# Mutating a minibinder against a Flavobacteriales thioredoxin family protein

The target was a thioredoxin family protein from Flavobacteriales.

Target sequence: MKKALFILALAFSMQLSAQDKNNWITDYKVALKLSKTQEMPILAFVTDNQKTEASEILNQVFFSSEAYKNIASQVVLLKVDISDSQSYNTRLGIHYLNKRSTHGLALVNQYNDKIGAPLTDFNAENIKSFILFINSKL

Starting binder sequence: MKIEELLEKYEKYFLEKFEEAYENGGDEEEKFEIYDKVYKEVYKEYKELNGELSEEEEEEIDYLMAAFFKKLKEIIRKKRREKEA

This is the structural model for those sequences.
């Protein structure tokens, strides 16, 4: 039974990635419910979806890493798309990052509170420190 | 009017609404919805009183609103812990 559930969850994750280029939840209300029921923190990615130097560093150093792959199975993944200024996602991003930033990562609990400091300055050292921080809270 | 004075005006309203949400079994999305509404009202009222915002003023308001939301959530949680003790 455990092996069948694991296989189904893995297959489900692979299918979502293939269909949508995005394996992230986009509704924070859903992410909060999952965080509560699965007892997992939320990894929130705030982005305006523009390709920038920062987004390339994130892709190369964080999202492509084995560390991220291990983290992703233990957190609820939430994408906060701030490209639409009419969306409440803009204020959600400010809440998670303590400022308006076009990109950032934050660890969030089931009470919609930040766990520790968000990451908005992307370089290899800061990303490594953020990974260590996330792992200490899992 | 300074942004801090404006936030003091909204603090009582925020706290009353957060307490109502908590007592009615409300969840964190209800608290965020209250915050989102007040955020927009603070921006609107600040612009009405002071005119167009500089980039620095927007950054300051964004920072202070995030800190304010955290502060208010902490106040309500402390009140609840004290009642349970």
């Amino acid at each position: 039974m455990k092996k069948a559930l694991f296989i189904l969850a893995l297959a489900f994750s692979m299918q979502l990635s293939a269909q949508d280029k995005n394996n992230w939840i986009t509704d924070y209300k859903v992410a909060l419910k999952l965080s509560k029921t699965q007892e997992m923190p939320i990894l929130a990615f705030v982005t305006d979806n523009q390709k920038t130097e920062a987004s390339e560093i994130l892709n190369q150093v964080f999202f492509s890493s084995e560390a991220y792959k291990n983290i992703a199975s233990q957190v609820v993944l939430l994408k906060v798309d701030i490209s639409d200024s009419q969306s409440y996602n803009t204020r959600l991003g400010i809440h998670y990052l303590n400022k308006r930033s076009t990109h950032g990562l934050a660890l969030v609990n089931q009470y919609n509170d930040k766990i520790g400091a968000p990451l908005t300055d992307f370089n290899a050292e800061n990303i490594k420190s953020f990974i260590l921080f996330i792992n200490s809270k899992l | 009017m300074k942004i801090e004075e404006l936030l003091e005006k909204y603090e009582k309203y925020f706290l009353e609404k957060f307490e109502e949400a908590y007592e009615n079994g409300g969840d964190e999305e209800e608290k965020f919805e209250i915050y989102d509404k007040v955020y927009k009202e603070v921006y609107k009222e600040y612009k009405e009183l002071n005119g167009e915002l500089s980039e620095e003023e927007e950054e300051e308001i964004d920072y202070l609103m995030a800190a304010f939301f955290k502060k208010l959530k902490e106040i309500i949680r402390k009140k609840r812990r004290e009642k349970e003790a």

All structures and binding effects here were predicted by computer, not measured.

## Helix 2 and its neighbours on helix 3

In the mutant with aspartate in place of the binder's Glu33 and leucine in place of Glu58, predicted recognition of the target was far poorer than in the starting design. Asp33 kept the salt bridge to target Lys29 and added a hydrogen bond to target Tyr88, while position 58 had no stable contact before or after. These contacts did not explain the loss, and neither mutation was kept.

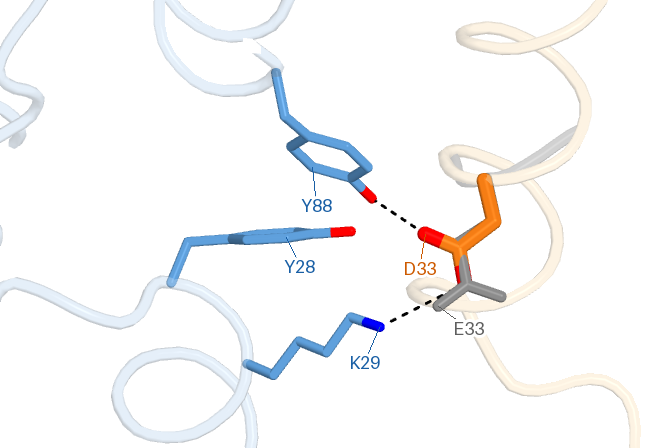
Aspartate in place of Glu33 near target Tyr28, Lys29 and Tyr88, with the old side chain gray, the new one orange and target residues blue. Each close-up shows one of several predicted models, with close polar atoms joined by dashes; the text counts only contacts that most of the models share.

The predicted affinity conferred by glutamine in place of Glu29 and methionine in place of Arg77 trailed far behind the original's. Glu29 had rested against target Tyr28 and Lys29, and Arg77 had formed a salt bridge with target Asp113, which methionine cannot do. No reliable complex emerged to show what the new residues did.

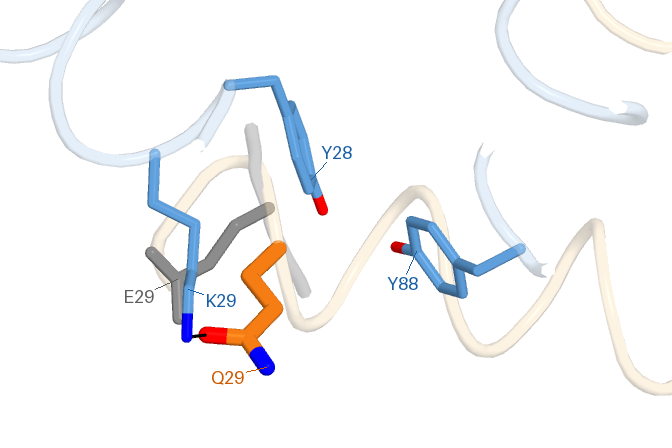
Glutamine in place of Glu29, near target Tyr28, Lys29 and Tyr88.

With tyrosine in place of Phe32, aspartate in place of Glu57, phenylalanine in place of Lys73 and lysine in place of Glu82, computed affinity fell sharply, and the binder's placement became uncertain. Phe32 had nestled among target Tyr28, Tyr88, Arg91 and Leu92, where an added hydroxyl may fit badly. Losing Lys73, which bonded to target Asp113 and the Tyr111 backbone, was another plausible cost.

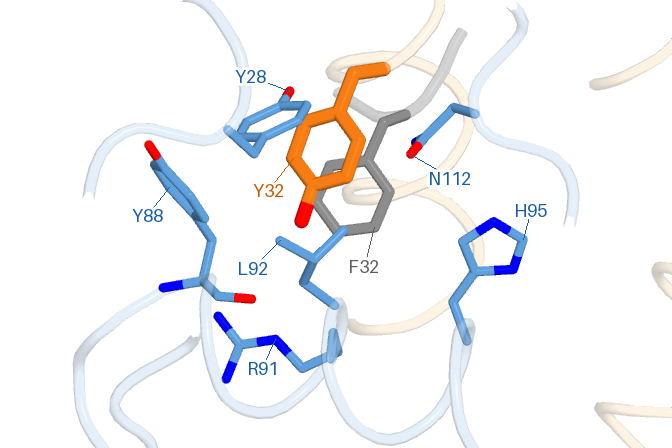
Tyrosine in place of Phe32, overlaid on the earlier pose, with target Tyr28, Tyr88, Arg91, Leu92, His95 and Asn112.

With histidine in place of Glu29, tyrosine in place of Lys70 and arginine in place of Lys83, the binder was predicted to underperform the starting design badly. Of the replaced residues, only Glu29 had steadily touched the target. Without a trustworthy bound structure, the cause stayed unclear.

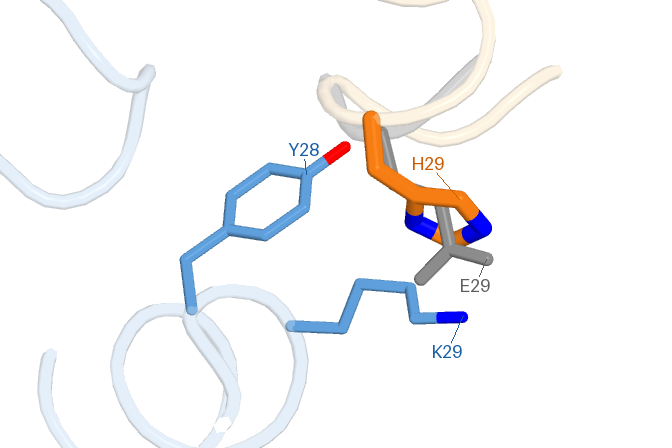
Histidine in place of Glu29, beside target Tyr28 and Lys29.

Proline in place of Phe32, isoleucine in place of Lys40, glycine in place of Asp62 and valine in place of Lys73 made the modelled binder stick much less tightly, with no dependable docking. This removed the Phe32 ring and the charges that had paired with target Arg100 and Asp113. Proline and glycine also tend to destabilize helices.

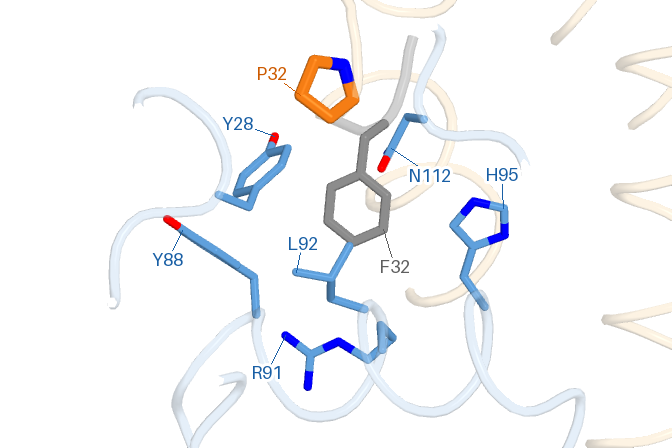
Proline in place of Phe32, overlaid on the earlier pose, with target Tyr28, Tyr88, Arg91, Leu92, His95 and Asn112.

Given tryptophan in place of Asp36 and threonine in place of Phe69, affinity was expected to decrease greatly. Asp36 had lain against target Tyr88 and paired with target Arg91, while Phe69 had leaned on target His95. The new geometry was uncertain, but trading a small, paired acid for a bulky ring may have hurt.

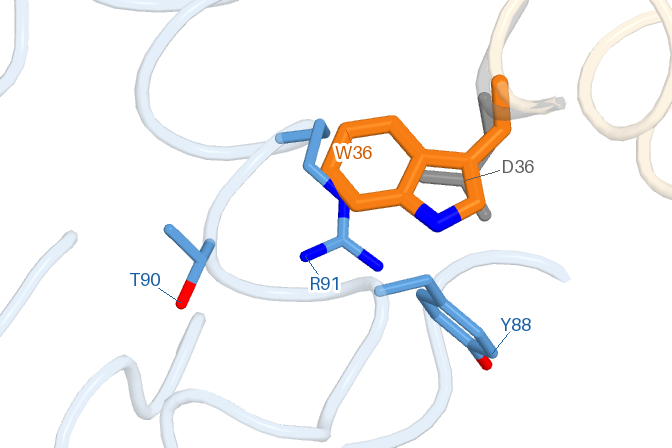
Tryptophan in place of Asp36, overlaid on the earlier pose, with target Tyr88, Thr90 and Arg91.

In the mutant with glutamine in place of Glu28, tyrosine in place of Phe32, tryptophan in place of Glu33 and aspartate in place of Tyr39, predicted recognition was much poorer. The binder shifted, taking Tyr32 over to target Leu32, Tyr111 and Asn112. Asp39 now paired with target Arg91, and binder Asp36 switched to target Lys29. The new contacts apparently did not make up for the old arrangement.

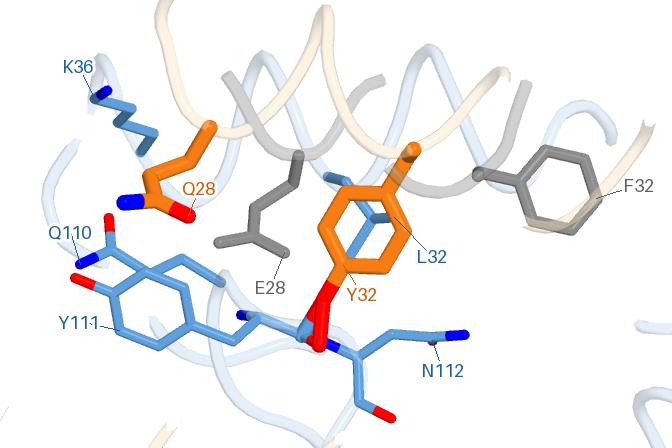
Tyrosine in place of Phe32 and glutamine in place of Glu28, with the old binder overlaid on the new pose, near target Leu32, Lys36 and Tyr111.

The computed affinity conferred by histidine in place of Glu29, asparagine in place of Lys44 and tyrosine in place of Lys70 fell far short of the starting design's. Neither lysine had held a lasting target contact, and the mutant could not be placed reliably, so the contacts offered little explanation.

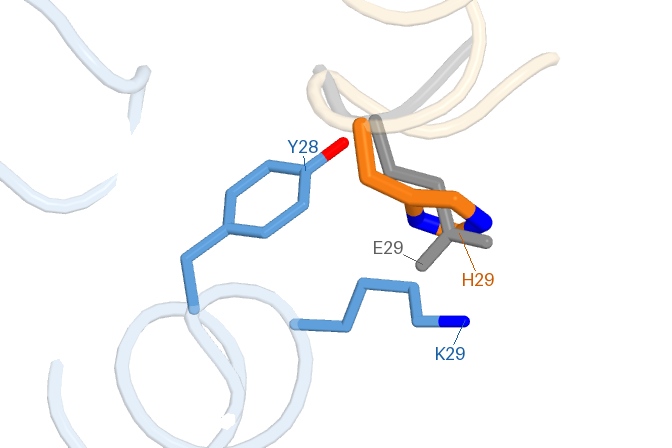
Histidine in place of Glu29, with target Tyr28 and Lys29.

With methionine in place of Phe32, tryptophan in place of Asp36, glutamate in place of Lys40 and threonine in place of Ala66, predicted affinity dropped steeply, and no convincing complex formed. Glutamate removed a positive charge that had sat beside target Arg91. Any benefit was perhaps outweighed by losing the ring and the acid that had engaged that same arginine.

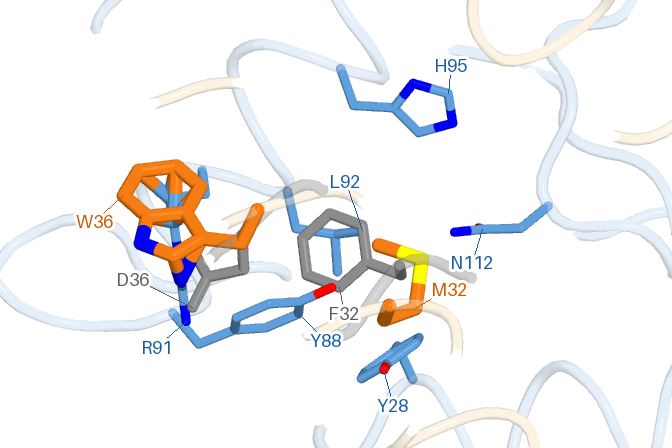
Methionine in place of Phe32 and tryptophan in place of Asp36, near target Tyr28, Tyr88, Arg91, Leu92 and His95.

With alanine in place of Glu28, aspartate in place of Glu29 and methionine in place of Lys73, the binder was predicted to lag far behind the original. Its placement was doubtful. Glu28 and Lys73 had both touched target Tyr111, and methionine could reproduce neither the lysine's hydrogen bond there nor its salt bridge to target Asp113.

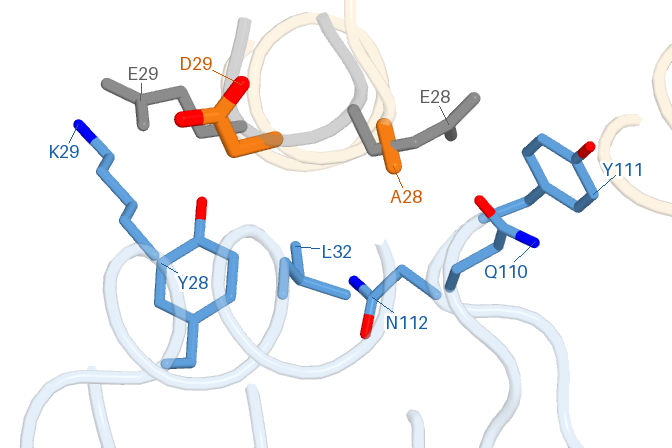
Aspartate in place of Glu29 and alanine in place of Glu28, near target Tyr28, Lys29, Leu32 and Tyr111.

Aspartate in place of Glu29, tryptophan in place of Phe32, glutamate in place of Tyr35 and isoleucine in place of Phe69 left the modelled binder sticking far less tightly. The replaced rings had sat around target Arg91 and His95, so disturbed packing was a possible cause, though no reliable structure confirmed it. The starting sequence remained the best design so far.

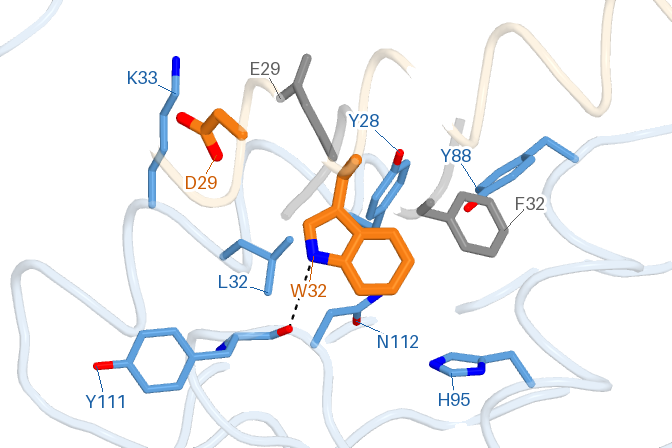
Tryptophan in place of Phe32 and aspartate in place of Glu29, near target Tyr28, Leu32, Tyr88, His95 and Tyr111.

## Around target His95 and Arg100

Given histidine in place of Glu29, aspartate in place of Glu33, leucine in place of Ala66 and tyrosine in place of Lys70, affinity was expected to increase, and this became the best design so far. His29 kept the packing against target Tyr28 and Lys29, while Asp33 traded the salt bridge to target Lys29 for a hydrogen bond to target Tyr88.

Leu66 settled against target Ile94, His95 and Asn98, which alanine had only grazed. Tyr70, unlike the lysine, lay against target His95 and hydrogen bonded to it and to target Lys114. The other three mutations had each appeared in losing mutants, which made Leu66 a tempting explanation, but it was never tested alone.

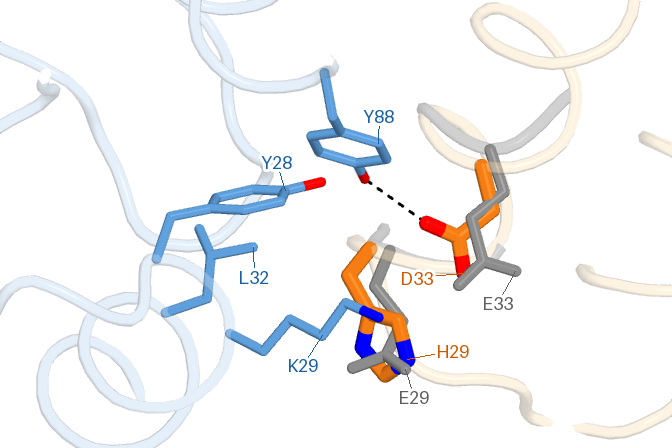
Histidine in place of Glu29 and aspartate in place of Glu33, near target Tyr28, Lys29, Leu32 and Tyr88.

In the mutant with isoleucine in place of Tyr39, asparagine in place of Tyr43 and valine in place of Tyr70, predicted recognition was far poorer than in the best design so far. Ile39 still touched target Arg91 but lost the hydrogen bond to target Arg100. Val70 no longer engaged target His95 or Lys114, and Asn43 lost a faint contact with target Gln86. Tyrosine's reach and hydroxyl probably mattered.

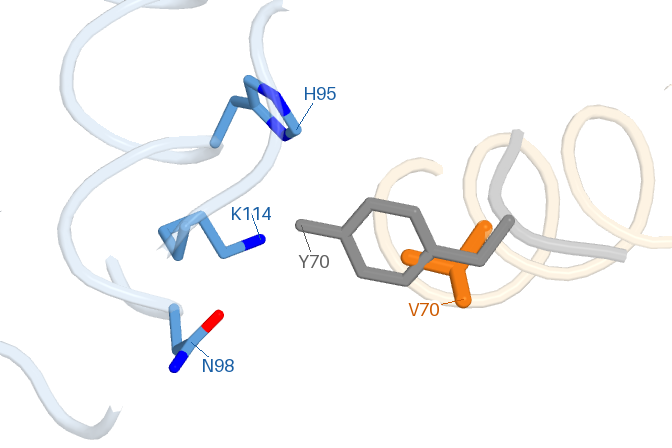
Valine in place of Tyr70, with target His95, Asn98 and Lys114.

The modelled affinity conferred by tryptophan in place of Glu58, tyrosine in place of Asp62 and tryptophan in place of Phe69 trailed the best design so far by a wide margin. Asp62 had touched target Ile94 and paired with target Arg100. Lost charge or added bulk could have been responsible, but the bound geometry was unresolved.

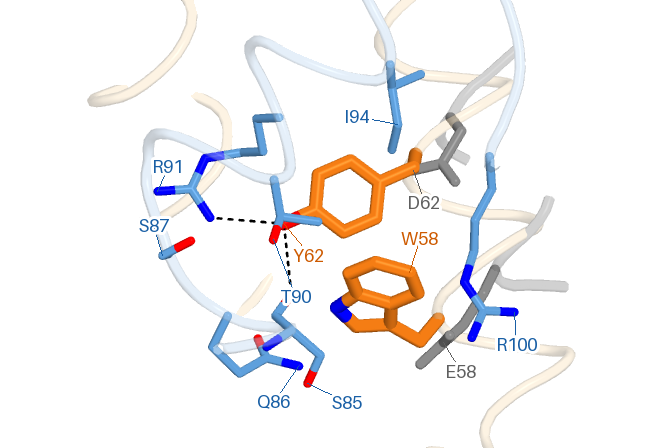
Tyrosine in place of Asp62 and tryptophan in place of Glu58, near target Gln86, Arg91, Ile94 and Arg100.

## The interface rim and target Arg91

With leucine in place of Glu28 and asparagine in place of His29, predicted affinity fell a long way. Leu28 lost the glutamate's contact with target Tyr111, and Asn29 only skimmed the surface, whereas histidine had rested on target Tyr28 and Lys29. This end of helix 2 seemed to lose its grip, and both mutations were dropped.

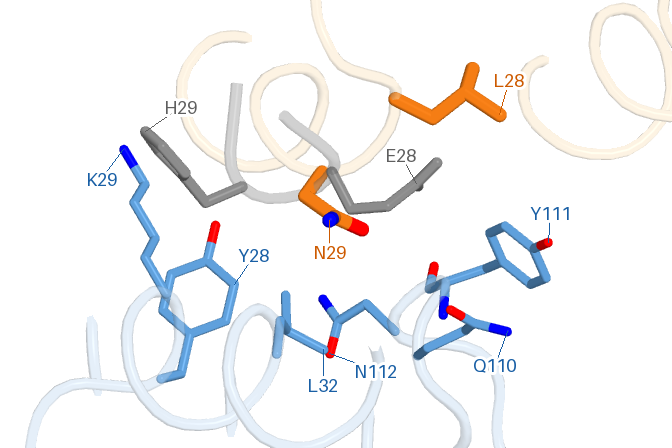
Asparagine in place of His29 and leucine in place of Glu28, near target Tyr28, Lys29, Leu32 and Tyr111.

With methionine in place of Phe14, methionine in place of Lys40 and leucine in place of Glu58, the binder was predicted to outbind the best design so far, and all three were carried forward. Met40 kept the packing against target Arg91 without lysine's positive charge, plausibly relieving repulsion. Leu58 lay against target Arg100, which glutamate had only brushed, while Met14 in helix 1 had no stable target contact. Leu58 had made no such contact in the first mutant, so its role seemed to depend on the surrounding sequence.

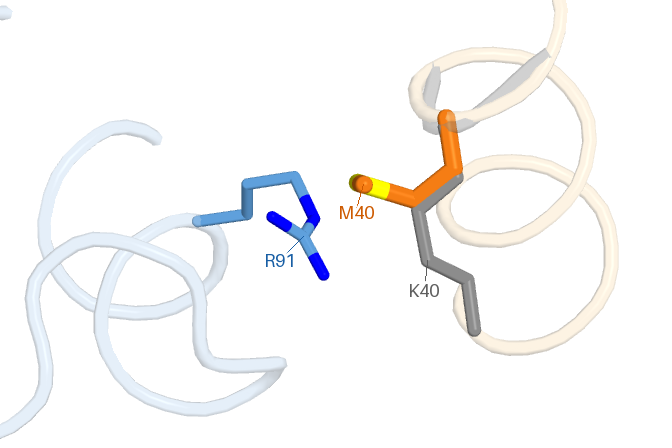
Methionine in place of Lys40, beside target Arg91.

Glutamate in place of Asp27 and tyrosine in place of Lys31 made the modelled binder stick more tightly, giving a new best design so far. Glu27, in the loop before helix 2, just reached target Lys33, and Tyr31 had no steady target partner. Elsewhere, binder Glu28 gained contact with target Leu32, and binder Arg80 with target Tyr111, so the benefit may have been indirect.

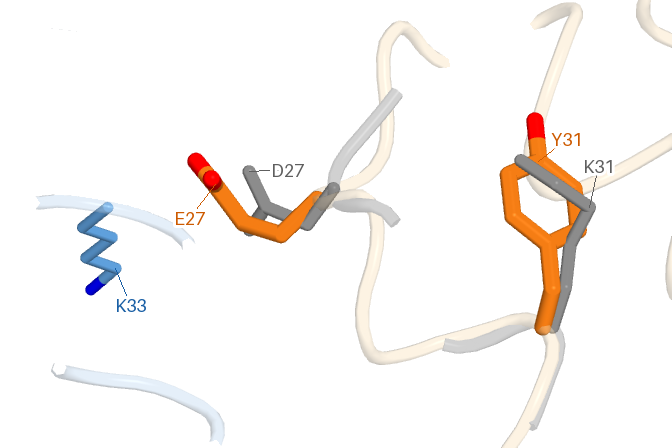
Glutamate in place of Asp27 and tyrosine in place of Lys31, with target Lys33.

Given tryptophan in place of Tyr35, alanine in place of Tyr39 and asparagine in place of Tyr70, affinity was expected to decrease. Trp35 gained packing against target Arg91, but Ala39 hardly reached that residue and lost the hydrogen bond to target Arg100. Asn70 gave up the bonds to target His95 and Lys114. Again, shortening binder Tyr39 and Tyr70 together appeared costly.

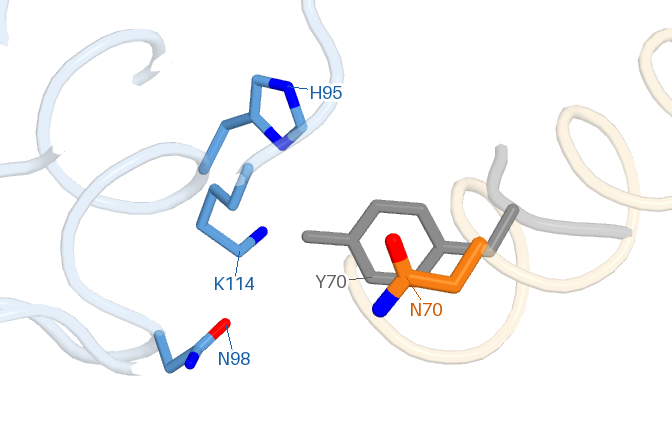
Asparagine in place of Tyr70, with target His95, Asn98 and Lys114.

In the mutant with glutamine in place of Glu27, phenylalanine in place of Tyr35 and glutamate in place of Arg77, predicted recognition roughly equalled that of the best design so far, and the mutations were not kept. Gln27 and Phe35 only grazed target Lys33 and Arg91, respectively. Glu77 lost the salt bridge to target Asp113, suggesting that this pairing was dispensable here.

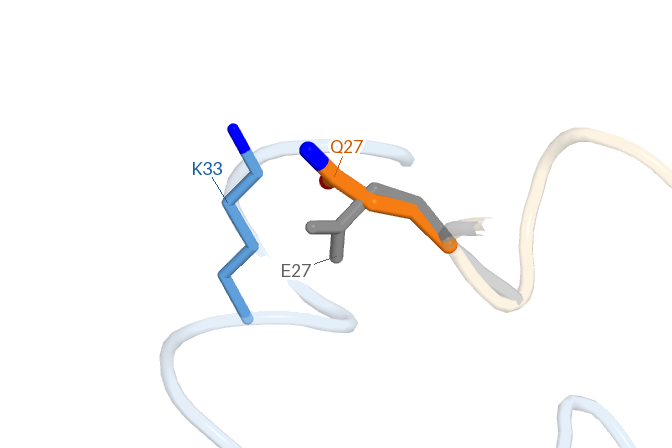
Glutamine in place of Glu27, beside target Lys33.

## The whole interface

The best design overall carried Met14, Glu27, His29, Tyr31, Asp33, Met40, Leu58, Leu66 and Tyr70. It was predicted to bind far better than the start, with a confidently modelled interface.

Final sequence: MKIEELLEKYEKYMLEKFEEAYENGGEEHEYFDIYDKVYMEVYKEYKELNGELSEEELEEIDYLMLAFFYKLKEIIRKKRREKEA

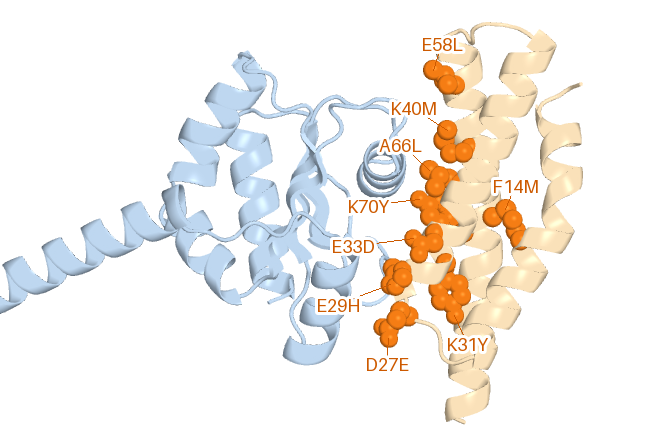
The final complex, with the target pale blue, the binder pale orange and side chains that differ from the start as orange spheres.

On binder helix 2, the predictions favored phenylalanine at 32 against target Tyr88, Arg91, Leu92 and His95. They favored surrounding target Arg91 with a small acid at 36, tyrosine at 39 and an uncharged chain such as methionine at 40. Binder Glu28, His29 and Asp33 covered the edge formed by target Tyr111, Tyr28, Lys29 and Tyr88.

On helix 3, they favored leucine at 58 and aspartate at 62 for target Arg100, leucine at 66 for target Ile94 and His95, tyrosine at 70 for target His95 and Lys114, and lysine at 73 for target Tyr111 and Asp113. Binder position 77 looked more tolerant.

The predictions argued against replacing binder Phe32 or Lys73, putting bulky rings at 36 or 62, and shortening the tyrosines at 39 and 70. Because every mutant combined several mutations, each of these preferences remained an inference.